# Mutating a nanobody against chemotaxis protein CheW

Target, chemotaxis protein CheW: MNQKKNNANLSHRSRYLIFHLEDEVFAVDIMSVREIIAMMKTTPIPKTPRYIKGVMNLRGNIIPVIDLRLKFQMPEKEPEMDTAIIILQVGEADIGFIVDHVEEVATIGDEQLSDAPAFGTTVNTDFIHKIARYDDRVIMILDVDKAFNLDELRDLENLAKTS

Starting nanobody, numbered sequentially rather than by an antibody scheme: QVQLQESGGGLVQAGGSLRLSCAASGTISSNYRAGWYRQAPGKERELVAGILASGLAWYADSVKSRFTISRDNAKNTVYLQMNSLKPEDTAVYYCAAVRSEDPKFKYWGQGTQVTVSS

Modelled complex:
């Protein structure tokens, strides 16, 4: 019986990778992070949404690359020295996410989290899992699996398998 | 109020190794993120490796597996171990740090020359 973890309903503390897009602060569960790399060139794929910057060949693996600014309808920004790609598992594929920079790994407890109501009329998306109050800041916790509808997820998984 | 002092650069033959050090002093706690950057003549400055206060590190793909960034928080010092050096690694290497107290401001060292010859 797998109920030996009944105490798992108590407050849990998980580790998050904190990163930035513009002046906004985001985080993802560190357990979802495969790798962080410095920005590298991508190969564009025709007829894909603007937020799909294309693919990159990372040591023989084809990784689709998403510009999170564009996915969240923020202004596009040219990569700079600190621009990074966070590689996360989304569905069955590894996907790279371009972010302005990474900041830190933080431990955030359940007591610091709140459900993410629609803040403002333009930020109503399922990809914000929770809001964290941490270090006197509000941090938007992403659920990257919910950032894509089924058609988008299939497109990303197909790109990851292109040869 | 933060000073970064690089050391460890120099001339080395291809295939050799160097270890760069970046000692931070002044109004800095151990809670800062840091990085090594390099600039070759005629090229833009680029990130080589970054490291968070927690020790989480990342690299440019061109140096992955050859370079290792590390830190000693008790000494407020960040290191770059460079192995299997190639002539294309020749550049001025800069250390940079960002404090948690002023995250919009990046402090830079003066740079140290690394020259890799055949």
């Amino acid at each position: 019986m797998n109920q030996k973890k009944n105490n798992a309903n108590l407050s849990h503390r998980s580790r998050y990778l904190i990163f930035h897009l513009e002046d906004e602060v985001f985080a993802v569960d560190i357990m979802s992070v495969r790798e962080i790399i410095a920005m590298m060139k991508t190969t564009p794929i025709p007829k894909t949404p603007r937020y799909i910057k294309g693919v990159m060949n990372l040591r023989g693996n084809i990784i689709p690359v998403i510009d999170l600014r564009l996915k969240f309808q923020m202004p596009e920004k040219e990569p700079e020295m600190d621009t990074a790609i966070i590689i996360l598992q989304v569905g069955e594929a590894d996907i790279g996410f371009i972010v302005d920079h990474v900041e830190e790994v933080a431990t955030i407890g359940d007591e610091q989290l709140s459900d993410a109501p629609a803040f403002g009329t333009t930020v109503n998306t399922d990809f914000i899992h929770k809001i964290a109050r941490y270090d006197d800041r509000v941090i938007m916790i992403l659920d990257v699996d919910k950032a894509f509808n089924l058609d988008e997820l299939r497109d990303l998984e197909n790109l990851a398998k292109t040869s | 109020q933060v000073q970064l002092q690089e050391s460890g650069g120099g001339l080395v033959q291809a295939g050799g190794s160097l270890r760069l050090s970046c000692a931070a002093s002044g109004t800095i706690s151990s809670n800062y993120r840091a990085g090594w950057y390099r600039q070759a003549p005629g090229k833009e400055r680029e990130l080589v490796a970054g490291i968070l206060a927690s020790g989480l590190a990342w690299y440019a793909d061109s140096v992955k597996s050859r370079f290792t960034i590390s830190r000693d928080n008790a000494k407020n010092t960040v290191y770059l171990q460079m192995n299997s050096l190639k002539p294309e690694d020749t550049a001025v290497y800069y250390c940079a740090a960002v404090r948690s107290e002023d995250p919009k401001f990046k402090y830079w060292g003066q740079g140290t020359q690394v020259t890799v010859s055949s």

None of these binders has been made or tested; all structures and binding effects are predictions.

## 1. Alanine 34 to valine

The binder's Ala34 lies in CDR1 and makes no consistent contact with CheW. Valine adds a little branched bulk.

Predicted binding is greatly reduced, so the starting design remains the baseline. The variant cannot be placed on the target with confidence. The contacts do not explain this, though valine may crowd the nanobody's own fold.

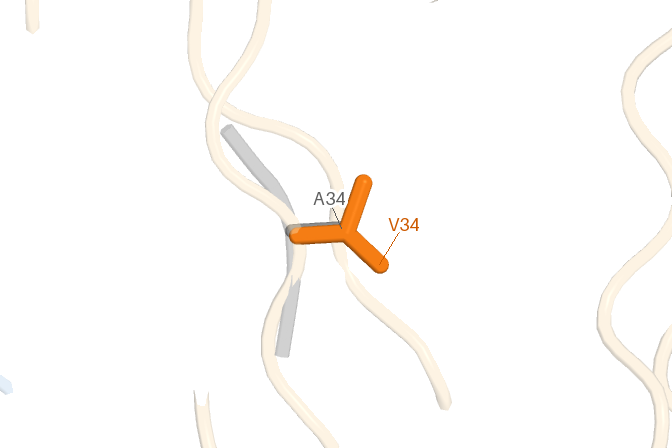
Alanine 34 to valine, overlaid on the baseline pose, with the old side chain gray and the new one orange; target residues, blue in close-ups, are too distant to appear here. Each close-up shows one of several predicted models, with close polar atoms joined by dashes; only those that persist from model to model count as bonds in the text.

## 2. Leucine 52 to isoleucine

In CDR2, the binder's Leu52 rests against CheW's Glu103 and Glu104. Isoleucine has the same size but branches nearer the backbone.

This variant badly underperforms the baseline in silico, and leucine stays. No reliable binding arrangement emerges. Since both residues are hydrophobic, the likely difficulty is shape: the shifted branch may fit poorly against this target strand.

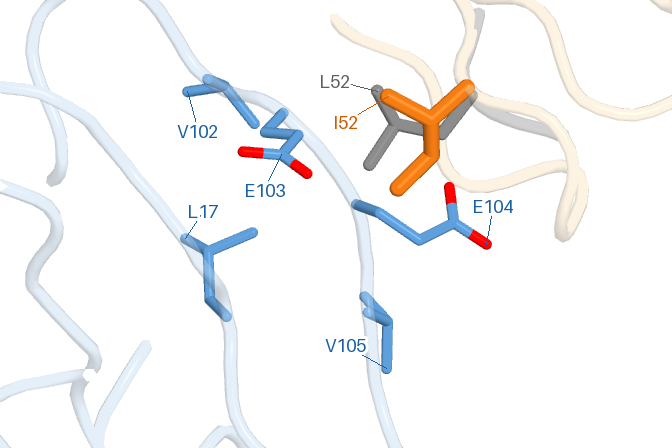
Leucine 52 to isoleucine, with CheW's Leu17, Val102, Glu103, Glu104 and Val105.

## 3. Tyrosine 59 to methionine

The backbone of the binder's Tyr59, in CDR2, hydrogen-bonds to the backbone of CheW's Ala38. Methionine replaces the ring with a flexible chain.

The mutation sharply reduces predicted binding and is dropped. The position of the binder becomes uncertain. Methionine could make the same backbone bond, so the ring may matter indirectly, perhaps by steadying this stretch of the nanobody.

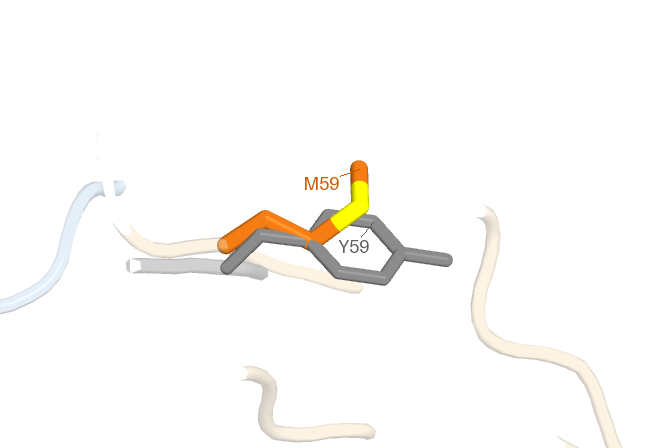
Tyrosine 59 to methionine, with no CheW residue near enough to be drawn.

## 4. Tyrosine 59 to leucine

The same tyrosine, with its backbone bond to CheW's Ala38, now becomes leucine, which is branched and less flexible than methionine.

Predicted binding is again greatly reduced, and the baseline stands. There is no trustworthy model of the complex to inspect, but the two substitutions suggest that hydrophobic character alone cannot replace tyrosine.

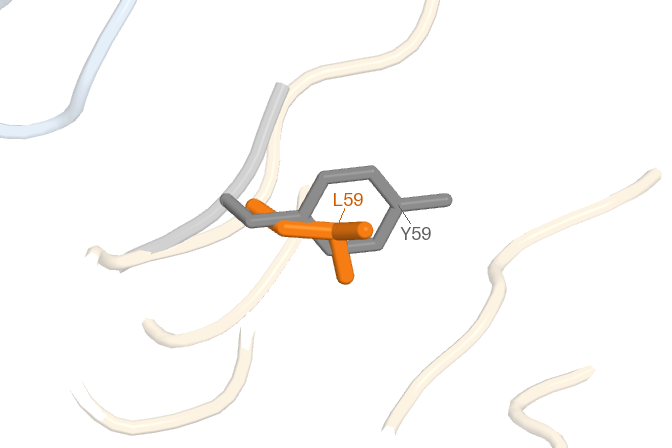
Tyrosine 59 to leucine, overlaid on the baseline pose, with no CheW residue in drawing range.

## 5. Serine 54 to aspartate

The binder's Ser54, in CDR2, hydrogen-bonds to CheW's Glu104 through both backbone and side chain. Aspartate brings a negative charge.

The variant outperforms the starting design in silico and becomes the baseline. Asp54 gives up the bonds to Glu104, forms a salt bridge with the target's Arg15 and sits against its Val105. An acid near a glutamate might seem risky, but pairing with the arginine appears to outweigh what is lost.

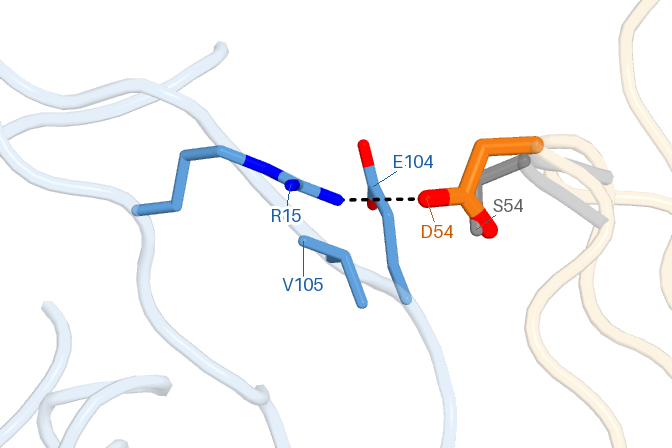
Serine 54 to aspartate, with CheW's Arg15, Glu104 and Val105.

## 6. Tryptophan 58 to phenylalanine

In the new baseline, Trp58 of CDR2 covers a hydrophobic patch formed by CheW's Ile36, Ile37 and Val102. Phenylalanine offers a smaller ring.

Predicted binding is essentially unchanged, and tryptophan is retained. Phe58 touches Ile36 and Val102 but misses Ile37. Elsewhere, the binder's Leu47 gains contact with CheW's Ala38, and the binder's Asp61 with CheW's Leu58. The smaller ring apparently covers enough of the patch, possibly helped by these adjustments.

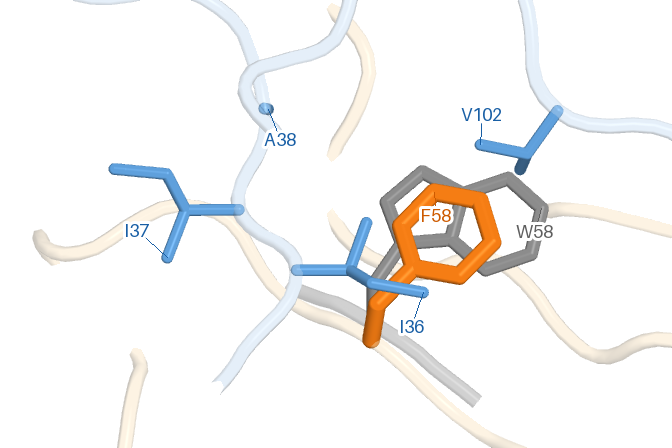
Tryptophan 58 to phenylalanine, with CheW's Ile36, Ile37, Ala38 and Val102.

## 7. Aspartate 54 to asparagine

The binder's Asp54 pairs with CheW's Arg15 and touches its Val105. Asparagine has nearly the same shape but is neutral.

In silico, the variant underperforms by a wide margin, so aspartate stays. Asn54 still touches Val105, but the salt bridge disappears, as does the contact between the binder's Leu56 and Val105. Because the shape hardly changes, this comparison points to charge as aspartate's main contribution.

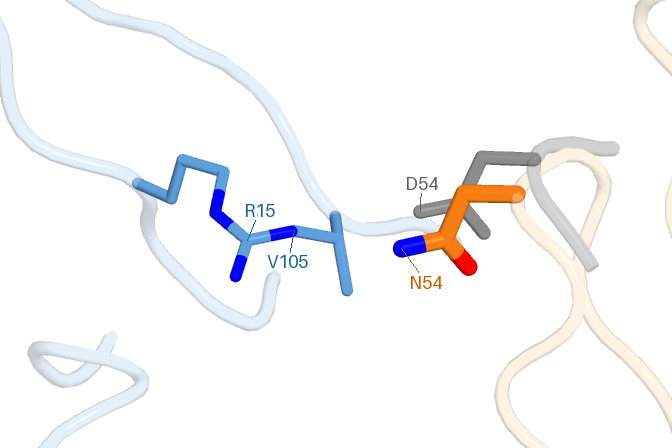
Aspartate 54 to asparagine, with CheW's Arg15 and Val105.

## 8. Glutamate 101 to arginine

The binder's Glu101, in CDR3, has no stable partner on CheW. Arginine reverses its charge and lengthens its reach.

Predicted binding is improved, and Arg101 joins Asp54 in the baseline. On the target, the arginine forms salt bridges with Glu104 and Asp135, hydrogen-bonds to Tyr134, and lies against Asp135 and Arg137. The acidic partners probably suit it far better than they do glutamate, enough to offset the nearby positive charge of Arg137.

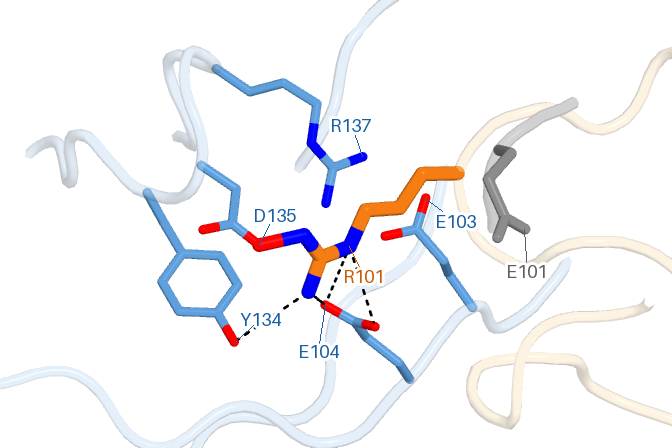
Glutamate 101 to arginine, with the earlier binder overlaid on the new pose, beside CheW's Glu103, Glu104, Tyr134, Asp135 and Arg137.

## 9. Arginine 33 to serine

From CDR1, the binder's Arg33 leans on CheW's His101 and hydrogen-bonds to the backbone of its Val102. Serine is polar too, but short and uncharged.

The result is a large reduction in predicted binding, and arginine is kept. Ser33 makes no lasting target contact. The binder's Arg101 also loses its salt bridge to CheW's Glu104, although it gains a hydrogen bond to the target backbone at Asp135. Arg33 thus seems both to grip the target and to help position CDR3.

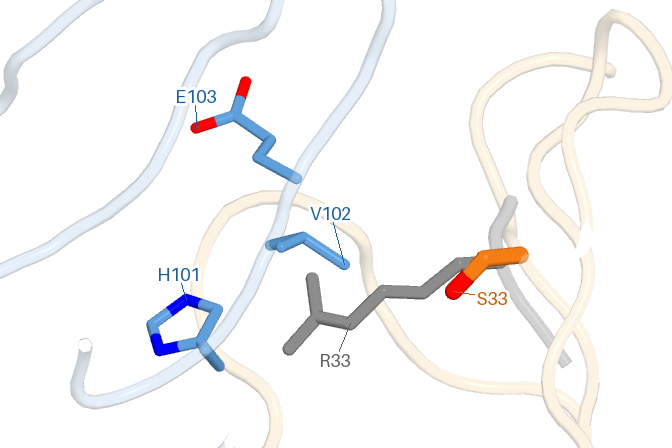
Arginine 33 to serine, with CheW's His101, Val102 and Glu103.

## 10. Aspartate 54 to methionine

Methionine puts a longer, nonpolar chain in place of the binder's Asp54, which contacts CheW's Arg15 and Val105.

Predicted binding is strongly reduced, leaving the baseline as it is. The variant has no dependable placement on CheW. Methionine might in principle suit Val105, but it cannot pair with the charge of Arg15, which fits the asparagine result.

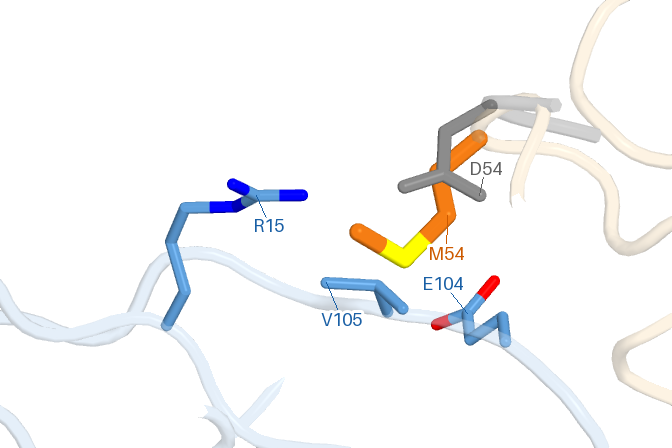
Aspartate 54 to methionine, overlaid on the baseline pose, with CheW's Arg15, Glu104 and Val105.

## 11. Tyrosine 59 to leucine

This mutation returns in a binder that now carries Asp54 and Arg101. Tyr59 still makes its backbone hydrogen bond to CheW's Ala38.

The variant underperforms heavily in silico and is set aside. Leu59 only grazes the target's Ile36, Ile37 and Ala38, and the hydrogen bond is gone. Gains elsewhere do not rescue the substitution, supporting the idea that tyrosine holds its backbone in a useful position.

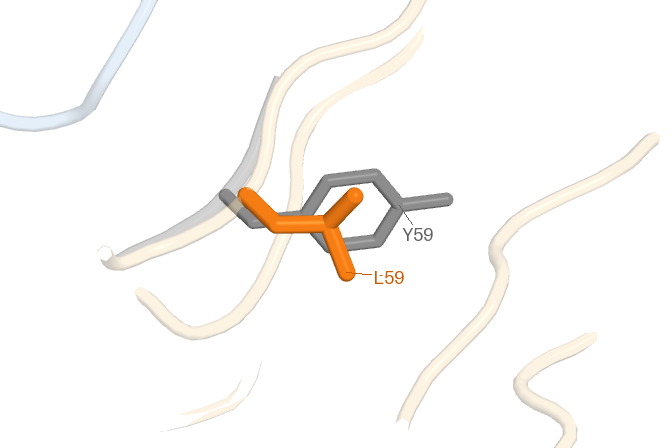
Tyrosine 59 to leucine, with no CheW residue close enough to show.

## 12. Leucine 56 to phenylalanine

The binder's Leu56, in CDR2, nestles against CheW's Ile36 and Val105. Phenylalanine is a larger, flatter hydrophobic residue.

Predicted binding is reduced, so leucine remains. Phe56 keeps both partners and also reaches the target's Ile30, but the binder's Trp58 loses contact with CheW's Ile37. The ring may disturb the neighboring packing; reaching more of the target does not guarantee a better fit.

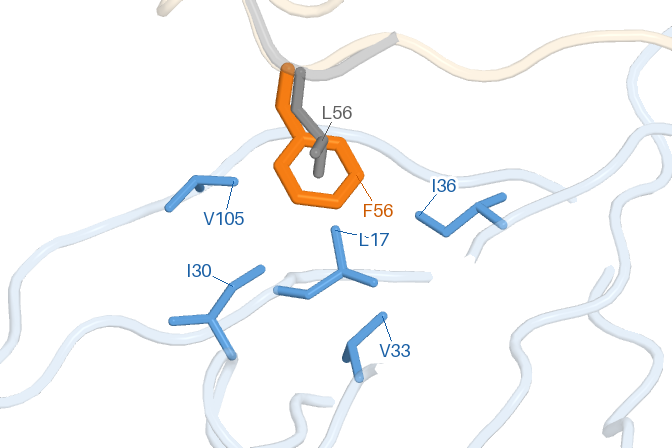
Leucine 56 to phenylalanine, with CheW's Leu17, Ile30, Val33, Ile36 and Val105.

## 13. Leucine 56 to valine

Valine shortens the same binder side chain, which contacts CheW's Ile36 and Val105.

This leaves predicted binding about unchanged, and the baseline keeps leucine. Val56 holds on to Val105 but no longer reaches Ile36. The position appears to tolerate a smaller hydrophobic residue better than a larger one, perhaps because the binder's Trp58 also covers Ile36.

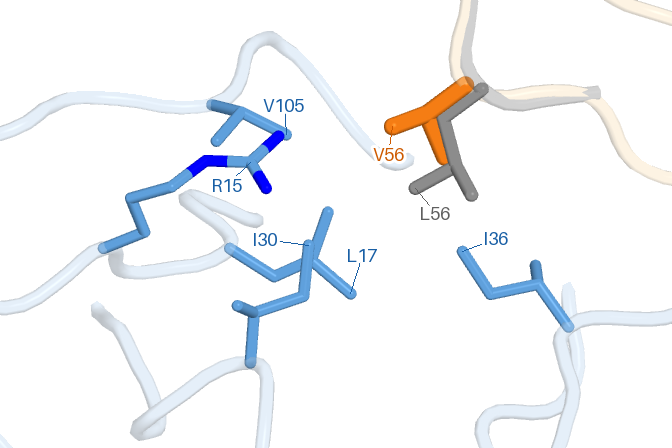
Leucine 56 to valine, with CheW's Arg15, Leu17, Ile30, Ile36 and Val105.

## 14. Aspartate 54 to tryptophan

The binder's Asp54, bridged to CheW's Arg15 and resting on its Val105, is exchanged for the largest aromatic residue.

Predicted binding is greatly reduced, and aspartate is retained. No convincing complex is obtained. As with asparagine and methionine, the missing negative charge is a likely cause, and bulk may add to the cost.

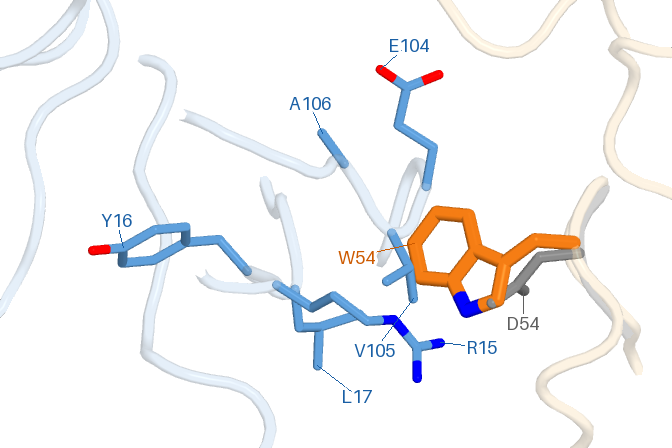
Aspartate 54 to tryptophan, overlaid on the baseline pose, with CheW residues including Arg15, Leu17, Glu104 and Val105.

## 15. Tryptophan 58 to serine

The binder's Trp58 spans CheW's Ile36, Ile37 and Val102. Serine substitutes a small polar group.

The variant markedly underperforms the baseline in silico and is discarded. Ser58 touches only Ile36. The binder's Leu52 loses CheW's Glu103, while the binder's Leu47 picks up CheW's Ala38. Serine probably leaves too much of the hydrophobic patch uncovered.

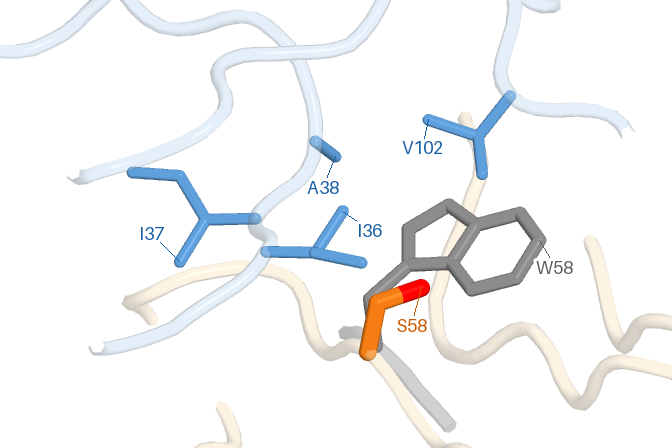
Tryptophan 58 to serine, with CheW's Ile36, Ile37, Ala38 and Val102.

## 16. Tryptophan 58 to phenylalanine

Phenylalanine again replaces the binder's Trp58 over CheW's Ile36, Ile37 and Val102, this time with Arg101 in the binder.

Predicted binding is effectively unchanged, and tryptophan stays. Phe58 retains Ile36 and Val102. The binder's Asp61 and Pro103 gain contacts with CheW's Met40 and Asp82, respectively. Meanwhile, the binder's Leu52 loses the target's Val102 and Glu103, and its Leu56 loses the target's Ile36. These shifts seem to balance, again suggesting that either ring suffices.

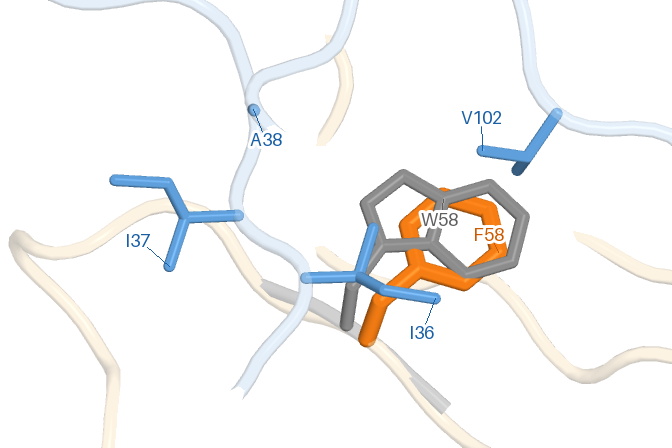
Tryptophan 58 to phenylalanine, beside CheW's Ile36, Ile37, Ala38 and Val102.

## What CheW wants from a binder

The best design combines serine 54 to aspartate with glutamate 101 to arginine, and it far outperforms the starting nanobody in silico.

Final sequence: QVQLQESGGGLVQAGGSLRLSCAASGTISSNYRAGWYRQAPGKERELVAGILADGLAWYADSVKSRFTISRDNAKNTVYLQMNSLKPEDTAVYYCAAVRSRDPKFKYWGQGTQVTVSS

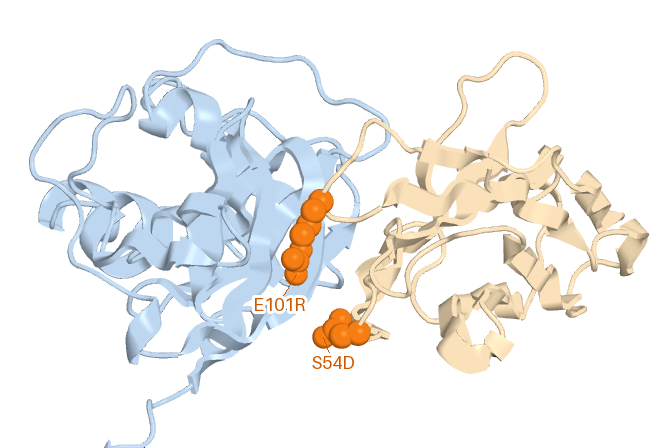
The whole final complex, with CheW pale blue, the binder pale orange, and the mutated side chains Asp54 and Arg101 as orange spheres.

The final interface is modelled with confidence, and the predictions favor matched charges around a hydrophobic patch. Binder position 54 does best with a short acid facing CheW's Arg15, and position 101 with a long, positive side chain reaching CheW's Glu104 and Asp135. Arginine at binder position 33 supplies the reach to the target's His101 and Val102.

Over the hydrophobic patch, the predictions favor tryptophan or phenylalanine at binder position 58 and leucine or valine at 56. They also favor keeping the binder's Leu52, Tyr59 and Ala34, although the contacts leave the reasons uncertain.

Other modelled contacts are not probed by these trials. The binder's Tyr37, Arg45 and Trp108 gather around CheW's Met81, and the binder's Asp61, Lys64 and Lys106 form salt bridges with CheW's Arg59, Glu35 and Asp82, respectively.

In the binder, the predictions argue against removing the charge at 54, shrinking 33 or 58 to serine, enlarging 56 to phenylalanine, or replacing Tyr59 with leucine or methionine. Even seemingly conservative changes, valine at 34 and isoleucine at 52, greatly reduce predicted binding.